# Reshaping a nanobody against a DUF2769 protein

The target is a DUF2769 domain-containing protein from Candidatus Bathyarchaeota, possibly a single domain of it: MTTNKINKSLCICPTCPTYNECAKDNEELLYCVSGRSITCITKESGCICPACKIAENLGLTKDYFCVYGTEKKQRGLK

The starting binder is a 126-residue nanobody: QVQLVESGGGLVQAGGSLRLSCAVSGRTDGILLSGWFRQAPGKEREFVATIYWDDGSTLYADSVKGRFTISRDTAKNMVFLQMNSLKIEDTALYYCAVFRYDGYYSSGYRYGKSYWGQGTQVTVSS

Here is the predicted structure of the unmutated complex.
Amino acid sequence: MTTNKINKSLCICPTCPTYNECAKDNEELLYCVSGRSITCITKESGCICPACKIAENLGLTKDYFCVYGTEKKQRGLK
Amino acid sequence: QVQLVESGGGLVQAGGSLRLSCAVSGRTDGILLSGWFRQAPGKEREFVATIYWDDGSTLYADSVKGRFTISRDTAKNMVFLQMNSLKIEDTALYYCAVFRYDGYYSSGYRYGKSYWGQGTQVTVSS
Repeated sequence: MTTNKINKSLCICPTCPTYNECAKDNEELLYCVSGRSITCITKESGCICPACKIAENLGLTKDYFCVYGTEKKQRGLK
Repeated sequence: QVQLVESGGGLVQAGGSLRLSCAVSGRTDGILLSGWFRQAPGKEREFVATIYWDDGSTLYADSVKGRFTISRDTAKNMVFLQMNSLKIEDTALYYCAVFRYDGYYSSGYRYGKSYWGQGTQVTVSS
């Protein structure tokens, strides 16, 4: 893990149409790194992960990390 | 509140070009990035291109790399998509979007909202 290469201020999750008030109240961020939203996000309402510099810099190809979890989880086990 | 109005769509032959424009008005401070998405009938809306407002860096969907160019004019709050070498597969309703910060969490990180236009139709014929 190279967390010092991830500029957390570039996270666009809080501007995403799928991001809701529950996620905002819990200050959730960086689903592509930390995994899916446990308590807040259960529905797809539009995805902007392909527009995200963090996802691009990490080479990620999946989307809806907030709903389905990290790239590795989506690729290998689910 | 942010309002977006797209223009420049139309009918064009394959191999041709179109330039889309998006005028952004209202609360235009705090824009992080803007972009274009498209939706063909019966399909989910898909990412086309994005541009980060402050440094102008861009990202493109693989299907449009080398053919489409996104740009912005921060003084006029405009976003553009130059579409060259158009293919029948590019036919879709093209949406402009803006992703704007509204405030900060107690942790110091930002939160915000996305804003979307009504779309402009691009139709590519053979």

Residues are numbered sequentially along each chain, not by an antibody scheme. Every structure here is predicted, and every verdict on binding is computed from those structures rather than measured.

The site spans helices and loops. The binder's CDR3 lies across the target's Pro14 and Thr15 and reaches a charged stretch around Lys24 and Glu27. CDR1 touches the target's Ile12, CDR2 meets Ala51, Lys53 and Glu56, and framework residues rest on Pro17, Ile48 and Pro50. Each swap changes the binder, and each design is compared with its parent, the best design so far.

## Around the target's Ile12 and Thr15

The first design swaps leucine 32 to isoleucine, leucine 33 to phenylalanine, glycine 112 to serine and serine 114 to glutamine. In the parent, Leu32 rests on the target's Ile12, Leu33 grazes Ile12 and Ala51, Gly112 brushes Pro14 and Thr15, and Ser114 hydrogen-bonds to the Thr15 backbone. Predicted affinity falls sharply. No reliable pose emerges, and no single swap can be blamed.

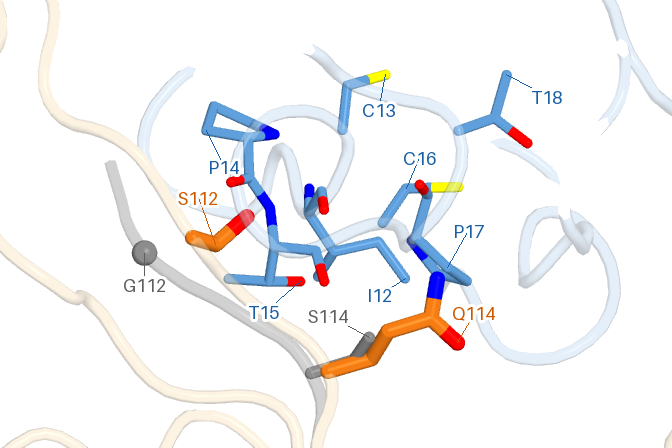
Serine 114 to glutamine and glycine 112 to serine are laid onto the parent's pose near the target's Pro14, Thr15 and Pro17, with old side chains gray, new ones orange and target residues blue. The close-ups each come from a single predicted structure, whose polar contacts are dashed; the description keeps to bonds found in a majority of the models.

Next, serine 114 to methionine is tried alone. The serine bonds to the backbone of the target's Thr15 through both its own backbone and its hydroxyl. Predicted affinity falls, and the binder's placement becomes uncertain. Methionine has no hydroxyl and may be too long for a spot so near the target's main chain.

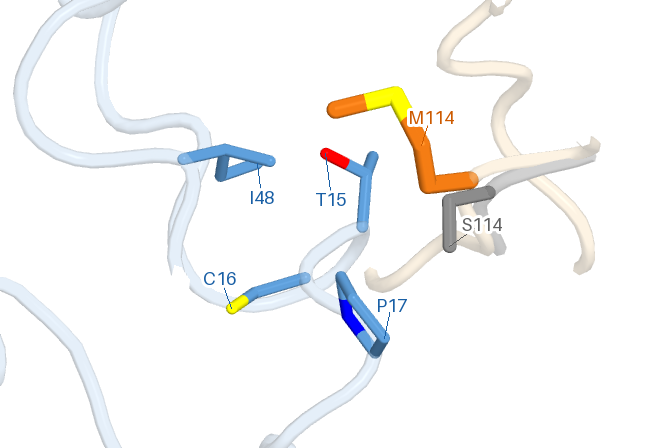
Serine 114 to methionine is laid onto the parent's pose beside the target's Thr15, Pro17 and Ile48.

Leucine 32 to tyrosine changes the CDR1 residue lying against the target's Ile12. Predicted affinity holds steady, so the parent stays. The tyrosine keeps that contact and adds packing and a hydrogen bond with Thr15, while the binder's Tyr52 loses its bond to the target's Lys53 backbone. The gain and loss may cancel.

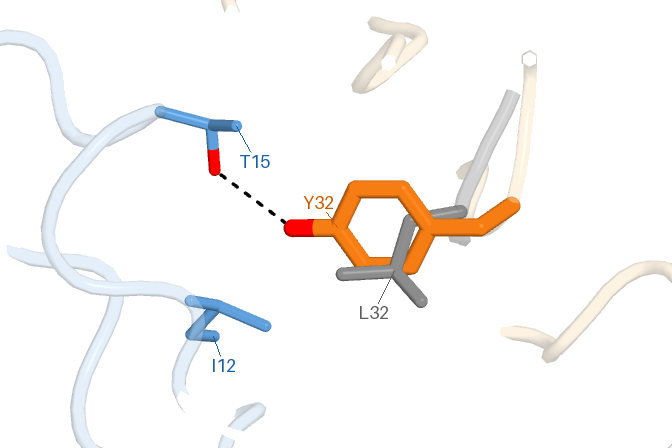
Leucine 32 to tyrosine is shown with the target's Ile12 and Thr15.

## CDR2 and CDR3 across the site

Another design combines tyrosine 52 to aspartate, tyrosine 105 to aspartate, serine 107 to asparagine and glycine 112 to valine. Tyr52 lies on the target's Lys53 and bonds to the backbone there and at Ala51. Tyr105 bonds to the target's Tyr19 and leans on Lys24 and Glu27, Ser107 bonds to Glu27, and Gly112 skims Pro14 and Thr15. The result is a steep fall in predicted affinity, without a trustworthy pose. Losing two rings and placing an acid near Glu27 are plausible but unseparated causes.

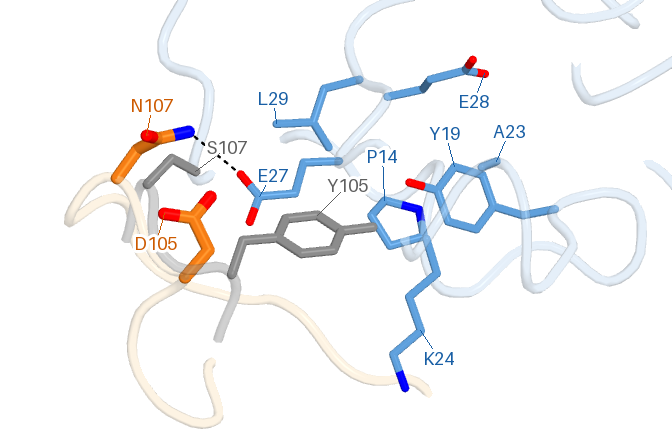
Tyrosine 105 to aspartate and serine 107 to asparagine appear near the target's Tyr19, Lys24 and Glu27.

Glycine 112 to aspartate puts a side chain where the binder only brushes the target's Pro14 and Thr15. Predicted affinity falls, and the complex cannot be modelled with confidence. A carboxylate is costly to strip of water, and these uncharged neighbours probably offer little in return.

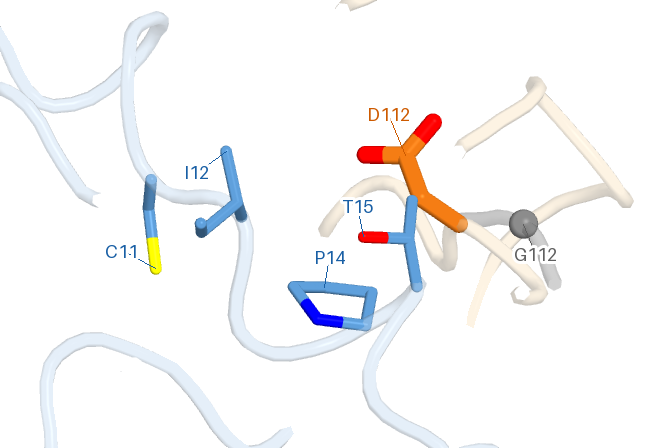
Glycine 112 to aspartate is laid onto the parent's pose by the target's Ile12, Pro14 and Thr15.

Arginine 110 to tyrosine replaces a CDR3 residue in faint contact with the target's Pro14. There is no real change in predicted affinity, and the swap is dropped. The tyrosine lies against the target's Cys11 and bonds to its backbone, and the binder's Leu33 settles on Ile12. The binder's Ser106 loses its backbone bond to Glu27, perhaps offsetting those gains.

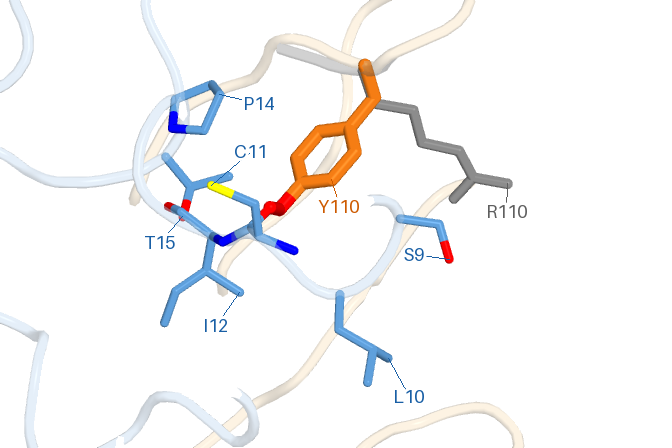
Arginine 110 to tyrosine is shown near the target's Cys11, Ile12 and Pro14.

The next design swaps leucine 33 to arginine, tyrosine 52 to glutamine, aspartate 55 to glutamate and tyrosine 109 to leucine. Leu33 grazes the target's Ile12 and Ala51, Tyr52 holds Ala51 and Lys53, Asp55 forms a salt bridge with Lys53, and Tyr109 rests on Lys8 and Leu29. Predicted affinity falls, leaving no dependable pose. A charge beside nonpolar residues or the loss of either ring could be responsible.

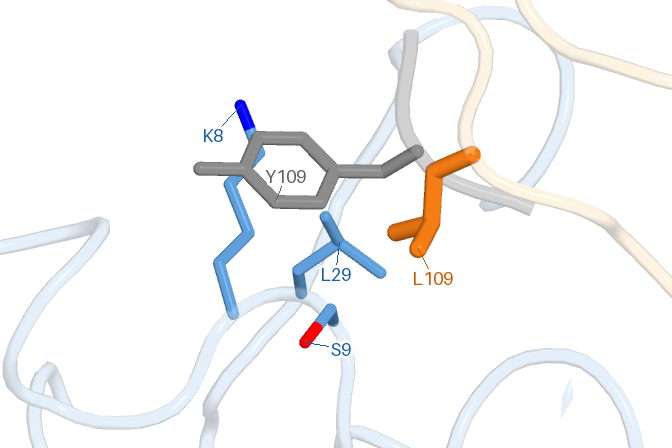
Tyrosine 109 to leucine is shown with the target's Lys8, Ser9 and Leu29.

## CDR3 from the target's Pro14 to Glu27

Glycine 112 to serine now comes alone, at the light contact with the target's Pro14 and Thr15. Predicted affinity rises, and this design becomes the parent. The serine itself only grazes those residues, along with Cys11 and Ile12. Elsewhere, the binder's Tyr101 and Arg110 reach the target's Ser9, Phe37 takes over from Thr50 against the target's Ala51, and Tyr52 loses its bond to that alanine. The binder's Glu44 also moves away from the like-charged Glu44 of the target. The benefit may therefore come from a small shift of the whole binder.

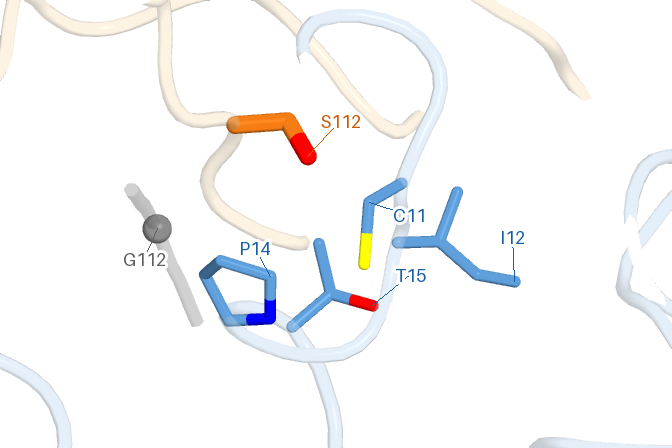
Glycine 112 to serine is shown among the target's Cys11, Ile12, Pro14 and Thr15.

A CDR3 design then swaps tyrosine 105 to lysine, tyrosine 109 to phenylalanine, tyrosine 111 to threonine and serine 112 back to glycine. In this parent, Tyr105 bonds to the target's Tyr19 and lies on Lys24, Glu27 and Leu29. Tyr109 touches Lys8, Tyr111 covers Pro14 and Lys24, and Ser112 makes its light contacts. Predicted affinity rises, and all four swaps are carried forward.

Lys105 forms a salt bridge with the target's Glu27 and hydrogen-bonds to the backbone of Lys24 and Asp25. Phe109 lies across Pro14, Glu27 and Leu29, Thr111 keeps the Lys24 contact, and Gly112 again skims Pro14 and Thr15. A positive charge beside an acid and a nonpolar ring on proline and leucine both make chemical sense, but the credit belongs to the set.

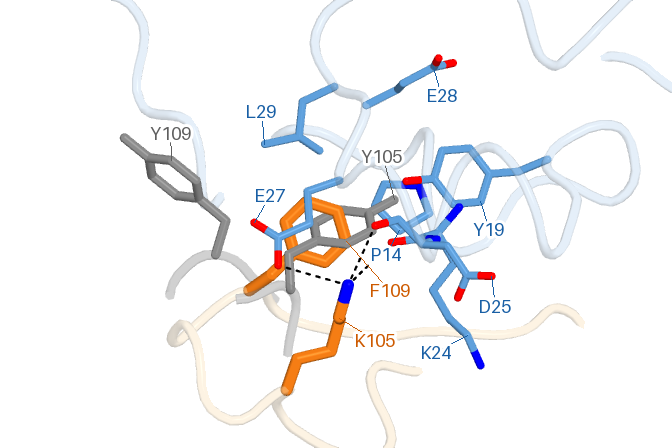
Tyrosine 105 to lysine and tyrosine 109 to phenylalanine are shown by the target's Pro14, Lys24, Asp25, Glu27 and Leu29, with the old binder laid onto the new pose.

Tyrosine 101 to tryptophan alters a residue that bonds to the backbone of the target's Cys11 and rests on Thr15. Predicted affinity is essentially unchanged, so the parent stands. The larger ring covers Pro14 and Thr15 but gives up the hydrogen bond, apparently an even trade.

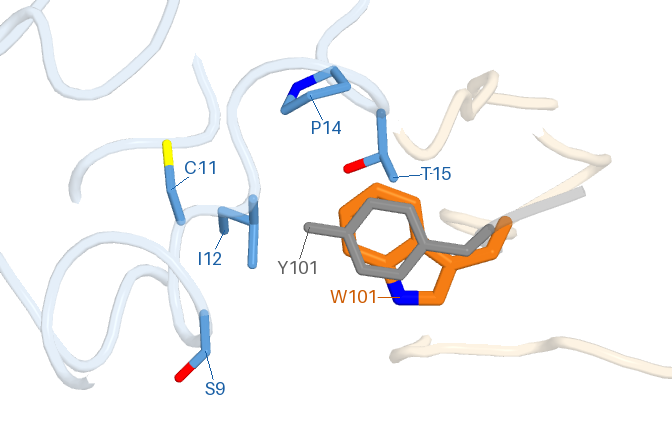
Tyrosine 101 to tryptophan is shown with the target's Cys11, Pro14 and Thr15.

## The target's Lys53, Glu27 and Leu29

The next design makes the swaps tyrosine 52 to glutamate, aspartate 55 to asparagine, serine 57 to tyrosine and serine 107 to isoleucine. The three CDR2 residues all engage the target's Lys53: Tyr52 by packing and a backbone bond (with another to Ala51), Asp55 by a salt bridge, and Ser57 by a hydrogen bond. Ser107 bonds to the target's Glu27. Predicted affinity falls a long way, and no convincing pose remains. Disturbing polar contacts in two regions at once may be too much.

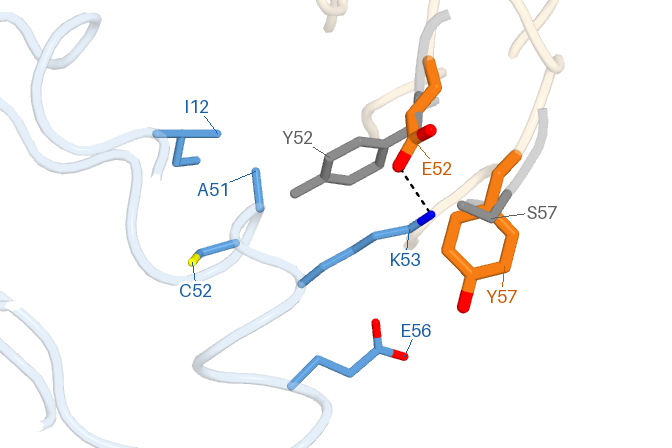
Tyrosine 52 to glutamate and serine 57 to tyrosine appear beside the target's Ala51, Lys53 and Glu56.

Phenylalanine 99 to tyrosine comes with tyrosine 101 to arginine, phenylalanine 109 to leucine and threonine 111 to valine. Phe99 sits on the target's Thr15 and Ile48, Tyr101 on Cys11 and Thr15, Phe109 on Pro14, Glu27 and Leu29, and Thr111 on Lys24. A large fall in predicted affinity follows, with the pose unresolved. Adding polar groups at 99 and 101 and removing the ring at 109 could each disrupt packing.

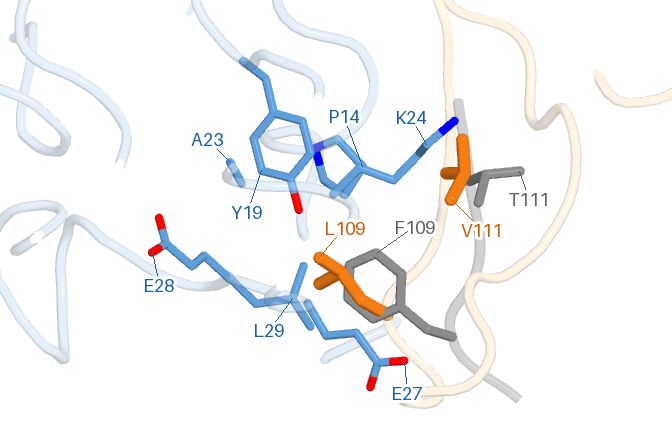
Phenylalanine 109 to leucine and threonine 111 to valine are laid onto the parent's pose near the target's Pro14, Lys24, Glu27 and Leu29.

Phenylalanine 109 to arginine changes only the ring spanning the target's Pro14, Glu27 and Leu29. Predicted affinity falls steeply, and the binder finds no credible placement. Although arginine could in principle pair with Glu27, this position seems to need a flat, uncharged surface against the proline and leucine.

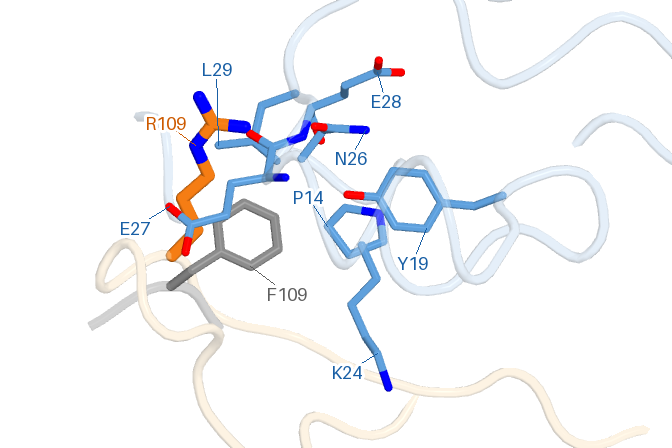
Phenylalanine 109 to arginine is laid onto the parent's pose among the target's Pro14, Glu27 and Leu29.

Another design swaps tyrosine 101 to valine, serine 107 to leucine, phenylalanine 109 to leucine and arginine 110 to asparagine. Tyr101 meets the target's Cys11 and Thr15, Ser107 bonds to Glu27, Phe109 covers Pro14, Glu27 and Leu29, and Arg110 grazes Pro14. Here predicted affinity falls heavily. Val101, Leu107 and Asn110 make no consistent contact, and Leu109 reaches only Glu27. The binder's Ser114 gains a bond to Thr15, but Lys105 loses both bonds to the target's backbone and Leu32 leaves Ile12. Together, the swaps seem to loosen much of CDR3.

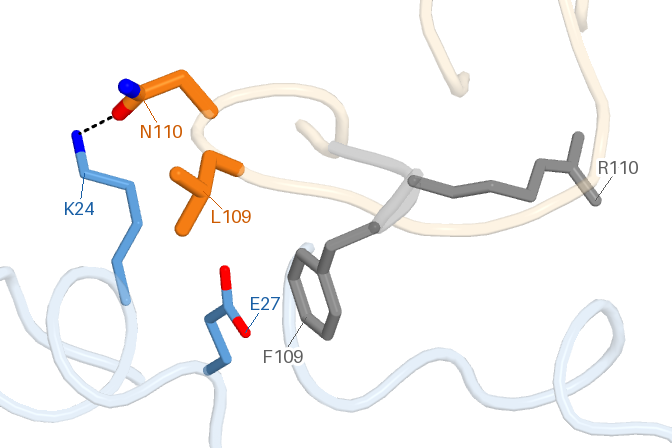
Phenylalanine 109 to leucine and arginine 110 to asparagine are shown with the target's Lys24 and Glu27, the old binder laid onto the new pose.

## Beside the target's Pro50 and Pro14

Leucine 59 to asparagine is paired with tyrosine 101 to tryptophan. Leu59, in CDR2, lies against the target's Ala51, Cys52 and Glu56, while Tyr101 bonds to Cys11 and rests on Thr15. Predicted affinity rises, making this the new parent.

Asn59 hydrogen-bonds to the backbone of the target's Pro50 and nestles against Pro50 and Ala51, and Trp101 covers Ile12, Pro14 and Thr15. The binder's Phe99 and Ser114 gain contact with the target's Pro17, Phe37 shifts from Ile48 to Cys47, and Phe47 and Tyr52 give up contacts with Ala51 and the Lys53 backbone, respectively. Tryptophan alone made no difference on the same parent, which points to the asparagine, by itself or in concert with it. Its amide can satisfy a backbone carbonyl as leucine cannot.

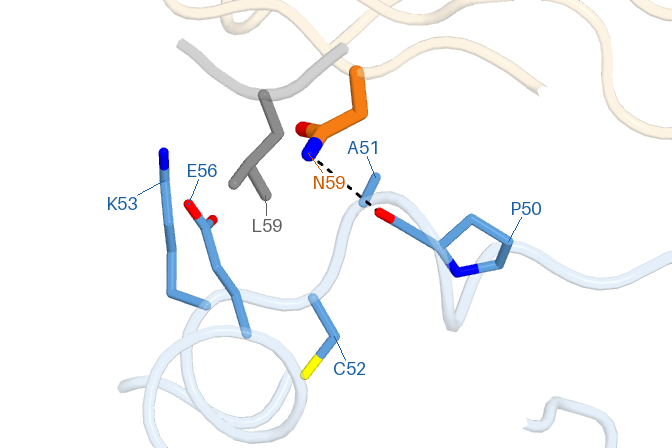
Leucine 59 to asparagine is shown with the target's Pro50, Ala51, Cys52 and Glu56.

Glycine 112 to aspartate is tried on this parent, where the glycine still skims the target's Pro14 and Thr15. Predicted affinity falls sharply, with no reliable pose. Since serine helped here earlier, the trouble is probably aspartate's charge or extra size, rather than a strict need for glycine.

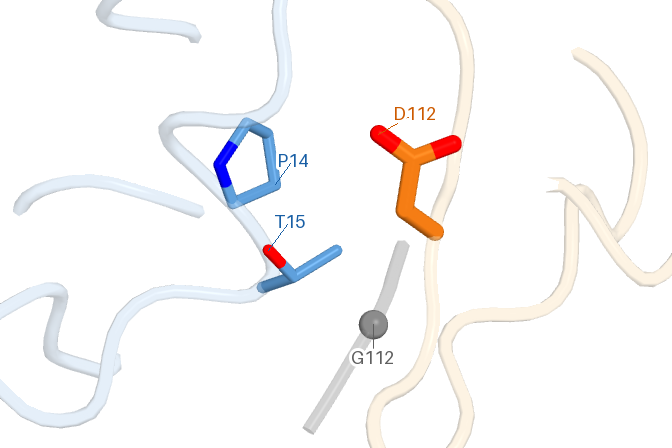
Glycine 112 to aspartate is shown next to the target's Pro14 and Thr15.

## The whole interface

The best design overall carries Asn59, Trp101, Lys105, Phe109 and Thr111: QVQLVESGGGLVQAGGSLRLSCAVSGRTDGILLSGWFRQAPGKEREFVATIYWDDGSTNYADSVKGRFTISRDTAKNMVFLQMNSLKIEDTALYYCAVFRWDGYKSSGFRTGKSYWGQGTQVTVSS

Its predicted affinity is far above that of the starting nanobody, and its interface is modelled with confidence.

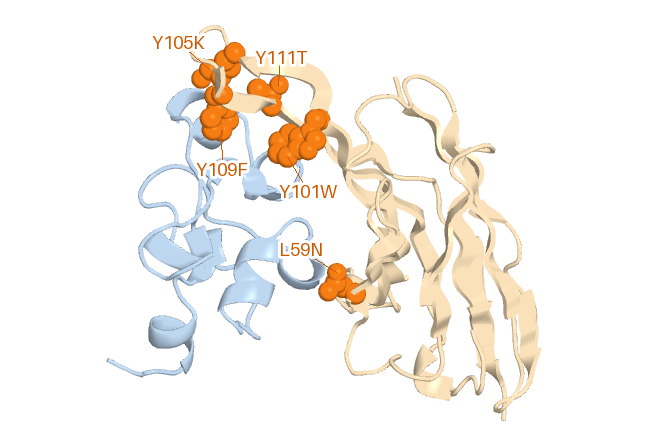
The whole final complex is shown with the target pale blue, the binder pale orange and the side chains that differ from the start as orange spheres.

The predictions favor aromatic cover for the target's nonpolar surfaces: the binder's Phe109 over Pro14 and Leu29, tyrosine or tryptophan at 101 over Thr15, and Phe99 against Pro17 and Ile48. Around the target's Glu27, they favor a positive charge at 105 and a small hydrogen-bonding residue at 107, though neither position is tested alone. In CDR2, they favor an amide at 59 for the target's Pro50 backbone, with Tyr52 and Ser57 kept against Lys53. Every design that replaces Tyr52 fares worse, but always with other swaps present.

The binder's positions 112 and 114 appear to need small, uncharged residues. The clearest things to avoid are aspartate at 112, methionine at 114 and arginine at 109, each of which lowers predicted affinity on its own. Tyrosine at 32 or 110 adds local contacts but loses others, for no predicted gain.